Q: The target is a plasmid stabilization protein from Candidatus Giovannonibacteria: MWRIDFSARAEKFLKQNRISKEDIFESLSLAIKKFQGEKVNIDIKRMKGKWEKFYRIRKGEMRIIANFDFDNSSIFVDVIDWRGRAYK

The starting binder is a nanobody, numbered sequentially along its chain: QVQLQESGGGLVQAGGSLRLSCTASGRTRSTNVMGWFRQAPGKDREFVAAISSIIEFTDNAGSVKGRFTISRDNAKNTVYLQMNSLKPEDTAVYYCAASKGFSLRTEESYNYWGQGTQVTVSS

A model of the two together, with the target as the first chain:
Amino acid sequence: MWRIDFSARAEKFLKQNRISKEDIFESLSLAIKKFQGEKVNIDIKRMKGKWEKFYRIRKGEMRIIANFDFDNSSIFVDVIDWRGRAYK
Amino acid sequence: QVQLQESGGGLVQAGGSLRLSCTASGRTRSTNVMGWFRQAPGKDREFVAAISSIIEFTDNAGSVKGRFTISRDNAKNTVYLQMNSLKPEDTAVYYCAASKGFSLRTEESYNYWGQGTQVTVSS
């Protein structure tokens, strides 16, 4: 079972936009299933360079940037924003 | 191919507590969410609480927030609903449900249902 933590800025984004954490958890659950070898429909890509432990997930107009720690089964959601904004 | 058995219902005085249990059997590895719904006489069935089997995440209906806690024992394939500070308005048949999907609140996403257990809260 995977533990999920959110950064303060990710929490603020969810509150300001009235987005339920359930919507984020659905996307993260699909990502986990994909990493376990299941064929799932998810728009996810690994980030490059010094961000190589981070993944970018898109759901509609929303973008989620999260660190996946496979050794400890934990995810840190660092940024949630609308598609097309620069990663901060 | 998943069977759900509820237990722990009964009669309790207002302000009291009950713990409901739901044990899953069969092809349980295919279920991603387990939850509780309730139906009072003359009302539609409503969401109470749910827990993911993938992620450490629970969700509670606003009407029970702070009073009810959902938890699980994966070794026993059992989900618990701890109900504290019970009110007469909590009187209902409580149903355990399981989903192969990922949505927690949507009744229609739940594939398997128990037969229900009666909870009666007297004043």
């Amino acid at each position: 079972m995977w533990r999920i933590d959110f950064s303060a800025r990710a929490e603020k984004f969810l509150k300001q936009n009235r987005i339920s954490k359930e919507d984020i958890f659905e996307s993260l659950s699909l990502a986990i299933k994909k990493f376990q070898g299941e064929k799932v429909n998810i728009d996810i890509k690994r980030m490059k360079g010094k961000w190589e432990k981070f993944y970018r997930i898109r759901k509609g107009e929303m973008r989620i940037i999260a660190n996946f720690d496979f050794d400890n089964s934990s995810i840190f959601v660092d940024v949630i924003d609308w598609r097309g904004r620069a990663y901060k | 191919q998943v069977q759900l058995q509820e237990s722990g219902g009964g009669l309790v005085q207002a302000g009291g507590s009950l713990r409901l249990s739901c044990t899953a059997s069969g092809r349980t590895r295919s279920t991603n969410v387990m939850g509780w719904f309730r139906q009072a006489p003359g009302k539609d069935r409503e969401f109470v609480a749910a827990i993911s089997s993938i992620i450490e995440f629970t969700d509670n209906a606003g009407s029970v927030k702070g009073r009810f806690t959902i938890s699980r024992d994966n070794a026993k394939n059992t989900v618990y609903l701890q109900m504290n500070s019970l009110k007469p308005e909590d009187t209902a048949v409580y149903y355990c449900a399981a989903s192969k999907g990922f949505s927690l609140r949507t009744e229609e996403s739940y594939n398997y249902w128990g037969q229900g257990t009666q909870v009666t809260v007297s004043s």

A: Every structure and outcome here is computed rather than measured.

Q: If the binder's isoleucine 55 changes to phenylalanine, how does it fare against the starting design?

A: It is predicted to bind worse. Neither this CDR2 variant nor the starting design settles into a reliable pose, so there are no contacts to explain the difference. Ile55 stays.

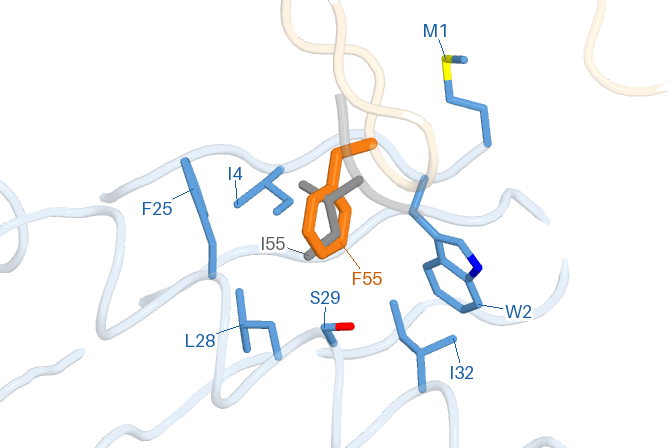
Isoleucine 55 to phenylalanine, with the old side chain gray, the new one orange and target residues, including Trp2, Ile4 and Phe25, blue. Dashes in these pictures mark polar contacts in a single prediction; only those that persist from model to model count as bonds in the text.

Q: Does serine 52 to isoleucine match, exceed or fall short of the starting design?

A: It exceeds it in predicted binding. A well-defined complex appears, with Ile52 in CDR2 resting against the target's helix residue Phe25. A hydrophobic side chain probably suits that ring better than a small polar one. This becomes the best design so far.

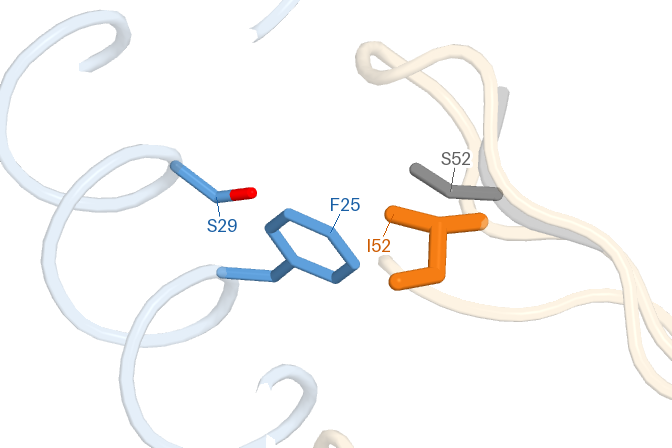
Serine 52 to isoleucine, with the target's Phe25 and Ser29.

Q: Gain, loss or no change from phenylalanine 102 to arginine?

A: A large predicted loss. Phe102 in CDR3 lies against the target's Glu26 and Ser29. Arginine might seem a natural partner for the glutamate, yet the model can no longer place the binder with confidence.

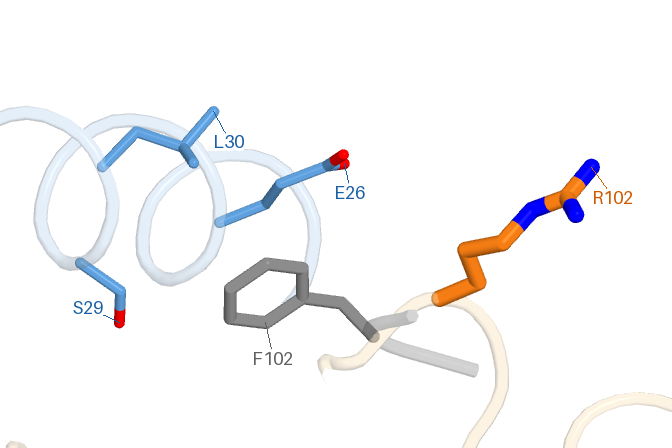
Phenylalanine 102 to arginine, overlaid on the earlier design's pose, with the target's Glu26, Ser29 and Leu30.

Q: Does phenylalanine 102 to leucine hurt binding?

A: Yes, badly, in the prediction. Leucine is still hydrophobic, but the pose that holds Phe102 against the target's Glu26 and Ser29 becomes uncertain. The ring's size or flatness seems to matter.

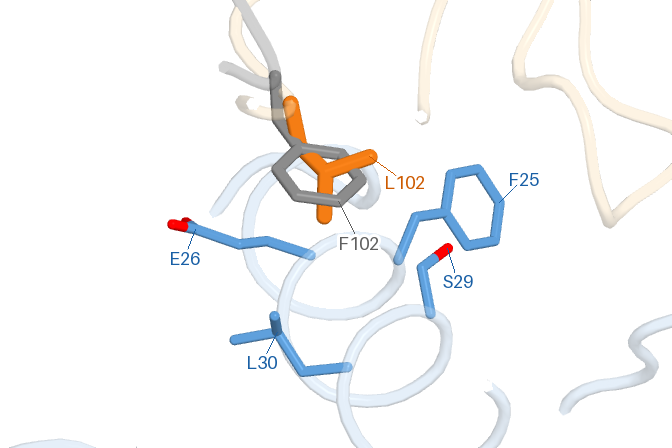
Phenylalanine 102 to leucine, with the target's Phe25, Glu26 and Ser29.

Q: Does the binder do better with phenylalanine 102 to lysine?

A: No, predicted binding is far worse, again without a dependable pose. A flexible, charged chain apparently cannot replace a ring lying along the target's helix. Phe102 stays.

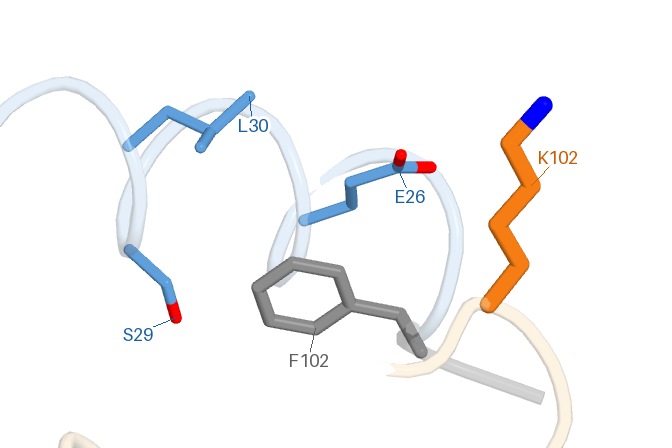
Phenylalanine 102 to lysine, overlaid on the earlier design's pose, with the target's Glu26, Ser29 and Leu30.

Q: What is the impact of glutamate 56 to alanine?

A: Predicted binding is about the same. Both versions of this CDR2 residue touch the target's Met1 and form a backbone-to-backbone hydrogen bond with its Trp2, which suggests the acidic side chain adds little. The binder's Ile51 also gains contact with Met1, but the edit is not kept.

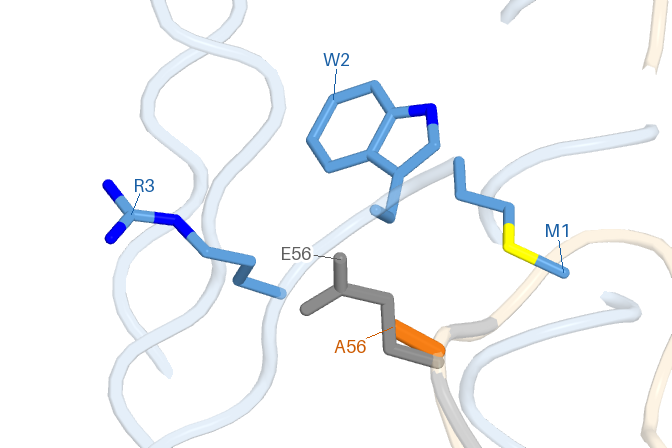
Glutamate 56 to alanine, with the target's Met1, Trp2 and Arg3.

Q: How would phenylalanine 57 to leucine fare against the best design so far?

A: It is expected to bind worse. Phe57 in CDR2 sits against the target's Phe25, and with leucine the placement becomes unreliable. Contact between two aromatic rings may help hold this loop in place, and Phe57 stays.

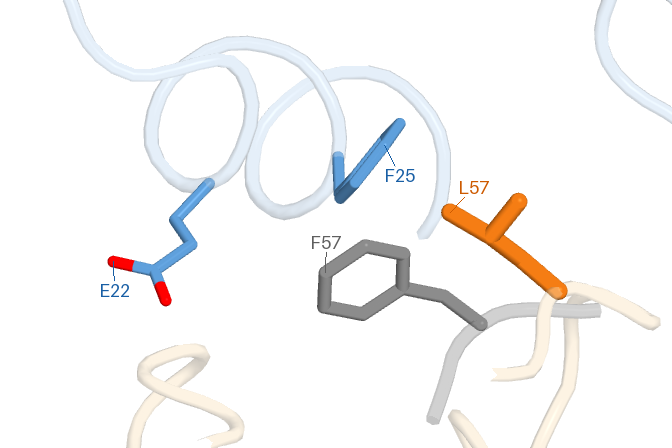
Phenylalanine 57 to leucine, with the target's Glu22 and Phe25.

Q: Does isoleucine 54 to proline retain, exceed or fall short of the best design so far?

A: It falls short in the prediction, with no clear pose. Ile54 in CDR2 touches the target's Ser29 and Ile32 and makes a backbone hydrogen bond with its Trp2. Proline restricts the backbone and lacks an amide hydrogen, either of which could upset that arrangement. The edit is dropped.

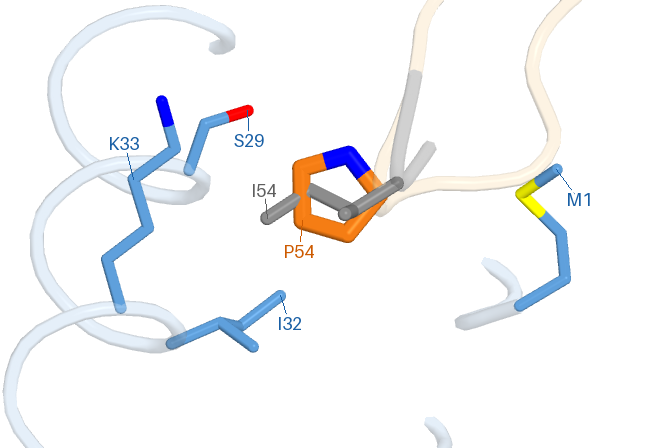
Isoleucine 54 to proline, with the target's Ser29, Ile32 and Lys33.

Q: Gain, loss or no change from combining phenylalanine 57 to leucine, phenylalanine 102 to tryptophan and leucine 104 to phenylalanine?

A: A large predicted loss, so none is kept. The original residues meet the target's Phe25, Glu26 and Ser29, and Glu22, respectively, while the variant has no trustworthy pose. Leu57 is already unfavorable alone, and the bulkier CDR3 residues may add crowding, but their effects cannot be separated.

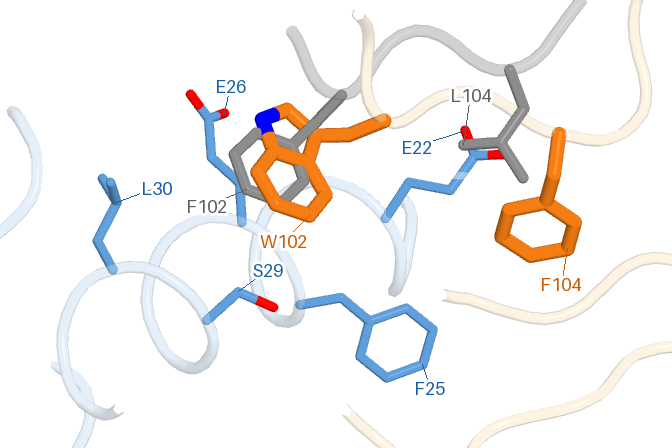
Phenylalanine 102 to tryptophan and leucine 104 to phenylalanine, with the target's Glu22, Glu26 and Ser29.

Q: Does serine 103 to arginine hurt binding?

A: No, it is predicted to help greatly. Ser103 in CDR3 has no consistent contact, whereas arginine forms salt bridges with the target's Glu22 and Asp23. The binder's Leu104 also gains a backbone hydrogen bond to Glu22. A long, positive side chain seems well matched to this acidic pair, and the variant becomes the best design so far.

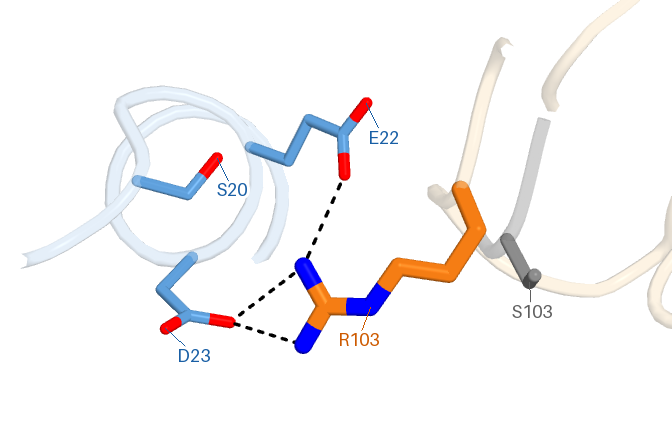
Serine 103 to arginine, with the target's Ser20, Glu22 and Asp23.

Q: Does the binder do better with asparagine 32 to histidine, glutamate 56 to phenylalanine and phenylalanine 102 to isoleucine?

A: No, it is predicted to do far worse, and its position becomes uncertain. Beforehand, Asn32 in CDR1 hydrogen-bonds to the target's Lys33, Glu56 meets the target's first three residues, and Phe102 covers its Glu26 and Ser29. Losing Phe102 is a plausible cause given the earlier variants, though not an isolated one. All three edits are dropped.

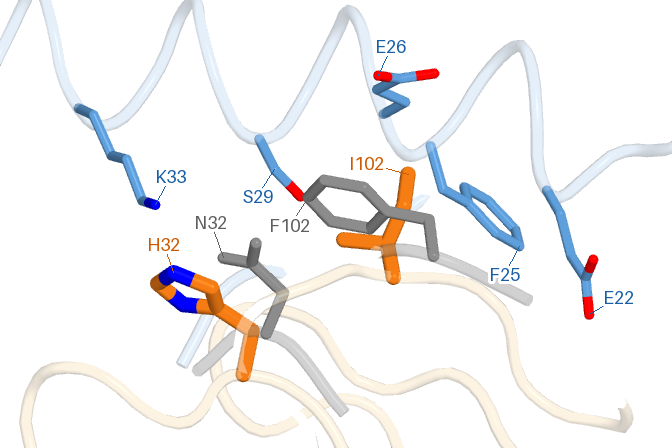
Phenylalanine 102 to isoleucine and asparagine 32 to histidine, with the target's Glu26, Ser29 and Lys33.

Q: What is the impact of asparagine 32 to tyrosine, phenylalanine 102 to methionine and arginine 105 to glutamine?

A: Predicted binding drops sharply, and no firm pose remains. The edits replace the hydrogen-bond partner of the target's Lys33, the ring against its Glu26 and Ser29, and a CDR3 arginine that only grazes its Glu22. No single edit can be blamed, and none is kept.

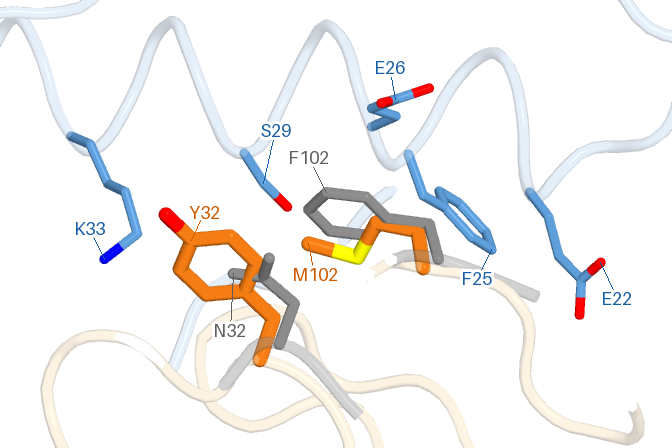
Phenylalanine 102 to methionine and asparagine 32 to tyrosine, with the target's Glu26, Ser29 and Lys33.

Q: How would the binder fare with arginine 105 to methionine?

A: Worse, by the prediction. Both residues only brush the target's Glu22, so the contacts do not explain it. Losing a positive charge near an acidic patch is one possibility. Arg105 stays.

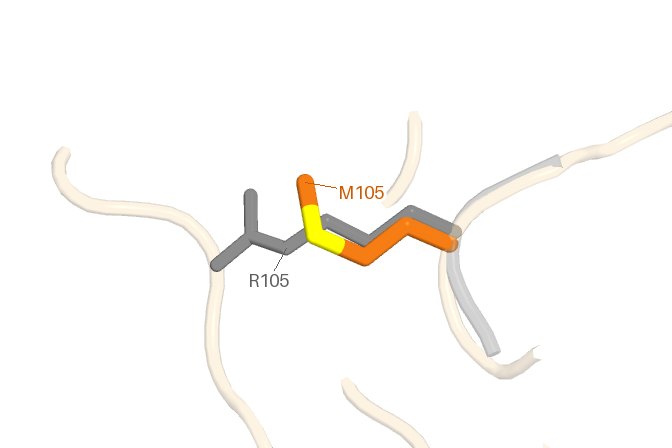
Arginine 105 to methionine, with no target residue close enough to be drawn.

Q: Do serine 53 to asparagine, isoleucine 55 to valine and arginine 103 to histidine together retain, exceed or fall short of the best design so far?

A: They are predicted to fall far short and are discarded. Position 53 in CDR2 skims the target's Met1 either way. Val55 keeps Ile55's contacts with the target's Ile4 and Phe25 but loses its Leu28 and Ser29. His103, shorter and mostly uncharged, gives up both salt bridges and hardly reaches the target's Glu22. Either loss could contribute.

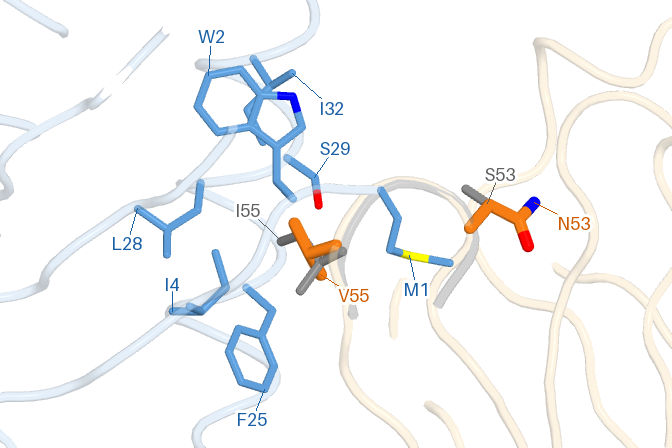
Isoleucine 55 to valine and serine 53 to asparagine, with the target's Met1, Ile4, Phe25 and Leu28.

Q: Gain, loss or no change from isoleucine 54 to valine, isoleucine 55 to leucine and glutamate 56 to glycine?

A: A predicted gain. Val54 still touches the target's Ser29 and Ile32, and Leu55 keeps contact with its Ile4, Phe25, Leu28 and Ser29. The backbone hydrogen bonding to its Trp2 moves from binder positions 54 and 56 to Leu55, while Gly56 loses the target's Arg3 and only grazes its Met1. Glycine's flexibility may let the loop settle differently, but the credit belongs to the set. All three enter the best design so far.

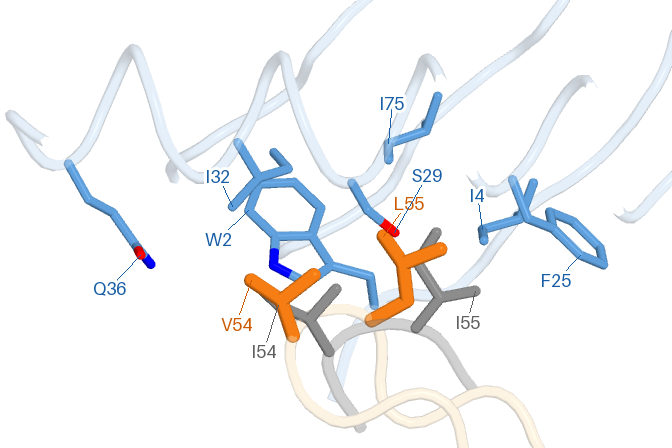
Isoleucine 55 to leucine and isoleucine 54 to valine, with the target's Trp2, Ile4, Phe25 and Ile32.

Q: Does combining arginine 29 to serine, serine 53 to leucine and phenylalanine 57 to tyrosine hurt binding?

A: No, predicted binding improves, and all three are carried forward. The contacts offer little explanation. The binder's position 29, in CDR1, still just brushes the target's Lys33, and position 53 has no lasting contact either way. Tyr57 keeps a ring against the target's Phe25, while Leu55 loses touch with its Leu28. Removing a positive charge near Lys33 might help, but no variant isolates that.

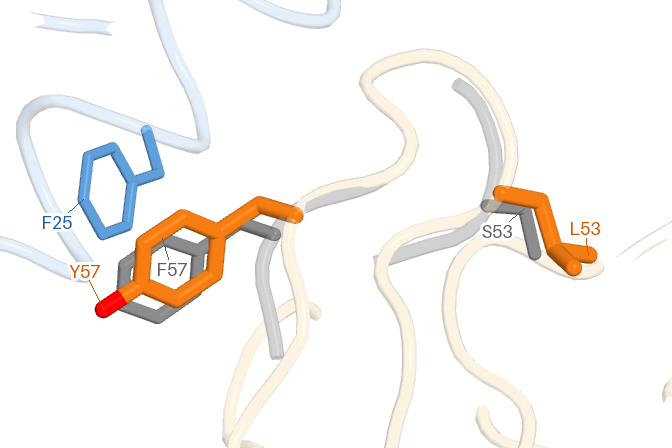
Phenylalanine 57 to tyrosine and serine 53 to leucine, with the target's Phe25.

Q: Does the binder do better with arginine 103 to leucine?

A: No, it is expected to bind far worse. Arg103 lies against the target's Glu22 and pairs with both Glu22 and Asp23, whereas leucine makes only glancing contact with Glu22. As with serine and histidine, the missing charge and reach are the likely reason. Arg103 stays.

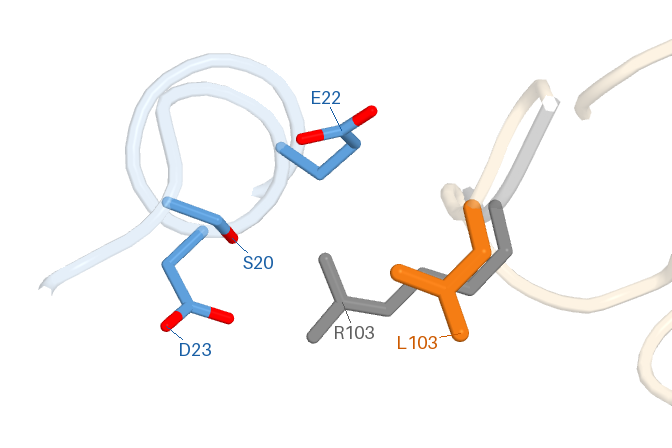
Arginine 103 to leucine, with the target's Ser20, Glu22 and Asp23.

Q: What is the impact of leucine 55 to tyrosine?

A: Predicted binding falls steeply. Leu55 nestles among the target's Trp2, Ile4, Phe25 and Ser29 and bonds to the Trp2 backbone, but tyrosine leaves no convincing pose. Phenylalanine also fares worse here in the starting design, suggesting too little room for a ring. Leu55 stays.

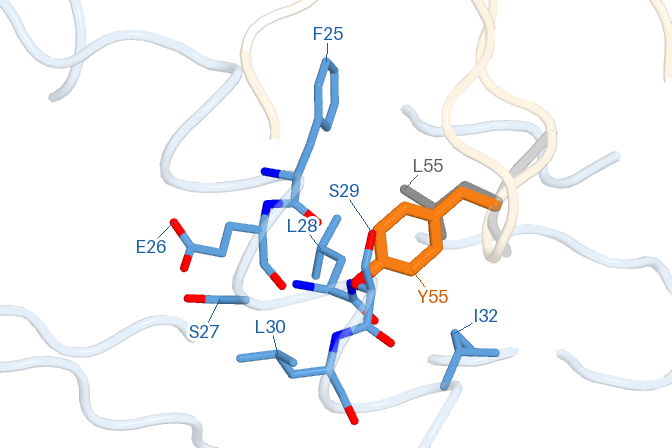
Leucine 55 to tyrosine, overlaid on the earlier design's pose, with the target's Phe25, Leu28, Ser29 and Ile32.

Q: Which design is best overall?

A: The one carrying Ser29, Ile52, Leu53, Val54, Leu55, Gly56, Tyr57 and Arg103. It has a confidently modelled interface and is predicted to bind far better than the starting design.

Its sequence is: QVQLQESGGGLVQAGGSLRLSCTASGRTSSTNVMGWFRQAPGKDREFVAAIILVLGYTDNAGSVKGRFTISRDNAKNTVYLQMNSLKPEDTAVYYCAASKGFRLRTEESYNYWGQGTQVTVSS

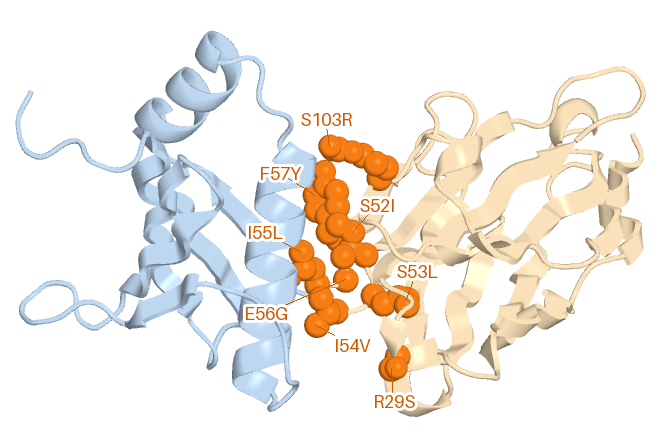
The whole final complex, with the target pale blue, the binder pale orange and the side chains that differ from the start as orange spheres.

Q: What does this target want from a binder?

A: The predictions favor hydrophobic packing around the target's Phe25, with a positive charge beside it. In CDR2, that means isoleucine at 52 and an aromatic ring at 57 against Phe25, and a branched aliphatic residue at 54 against the target's Ser29, Ile32 and Lys33. Leucine at 55 fits beside the target's Ile4 and Phe25 and pairs its backbone with Trp2, while position 56 can be small.

In CDR3, they favor phenylalanine at 102 over the target's Glu26 and Ser29, and arginine at 103 for its Glu22 and Asp23. The binder's Leu104 and Asn32 add hydrogen bonds to the target's Glu22 and Lys33, respectively, though neither is changed on its own.

They weigh against proline at 54, aromatic rings at 55, leucine at 57, replacing Phe102, and giving up the arginine at 103 or 105.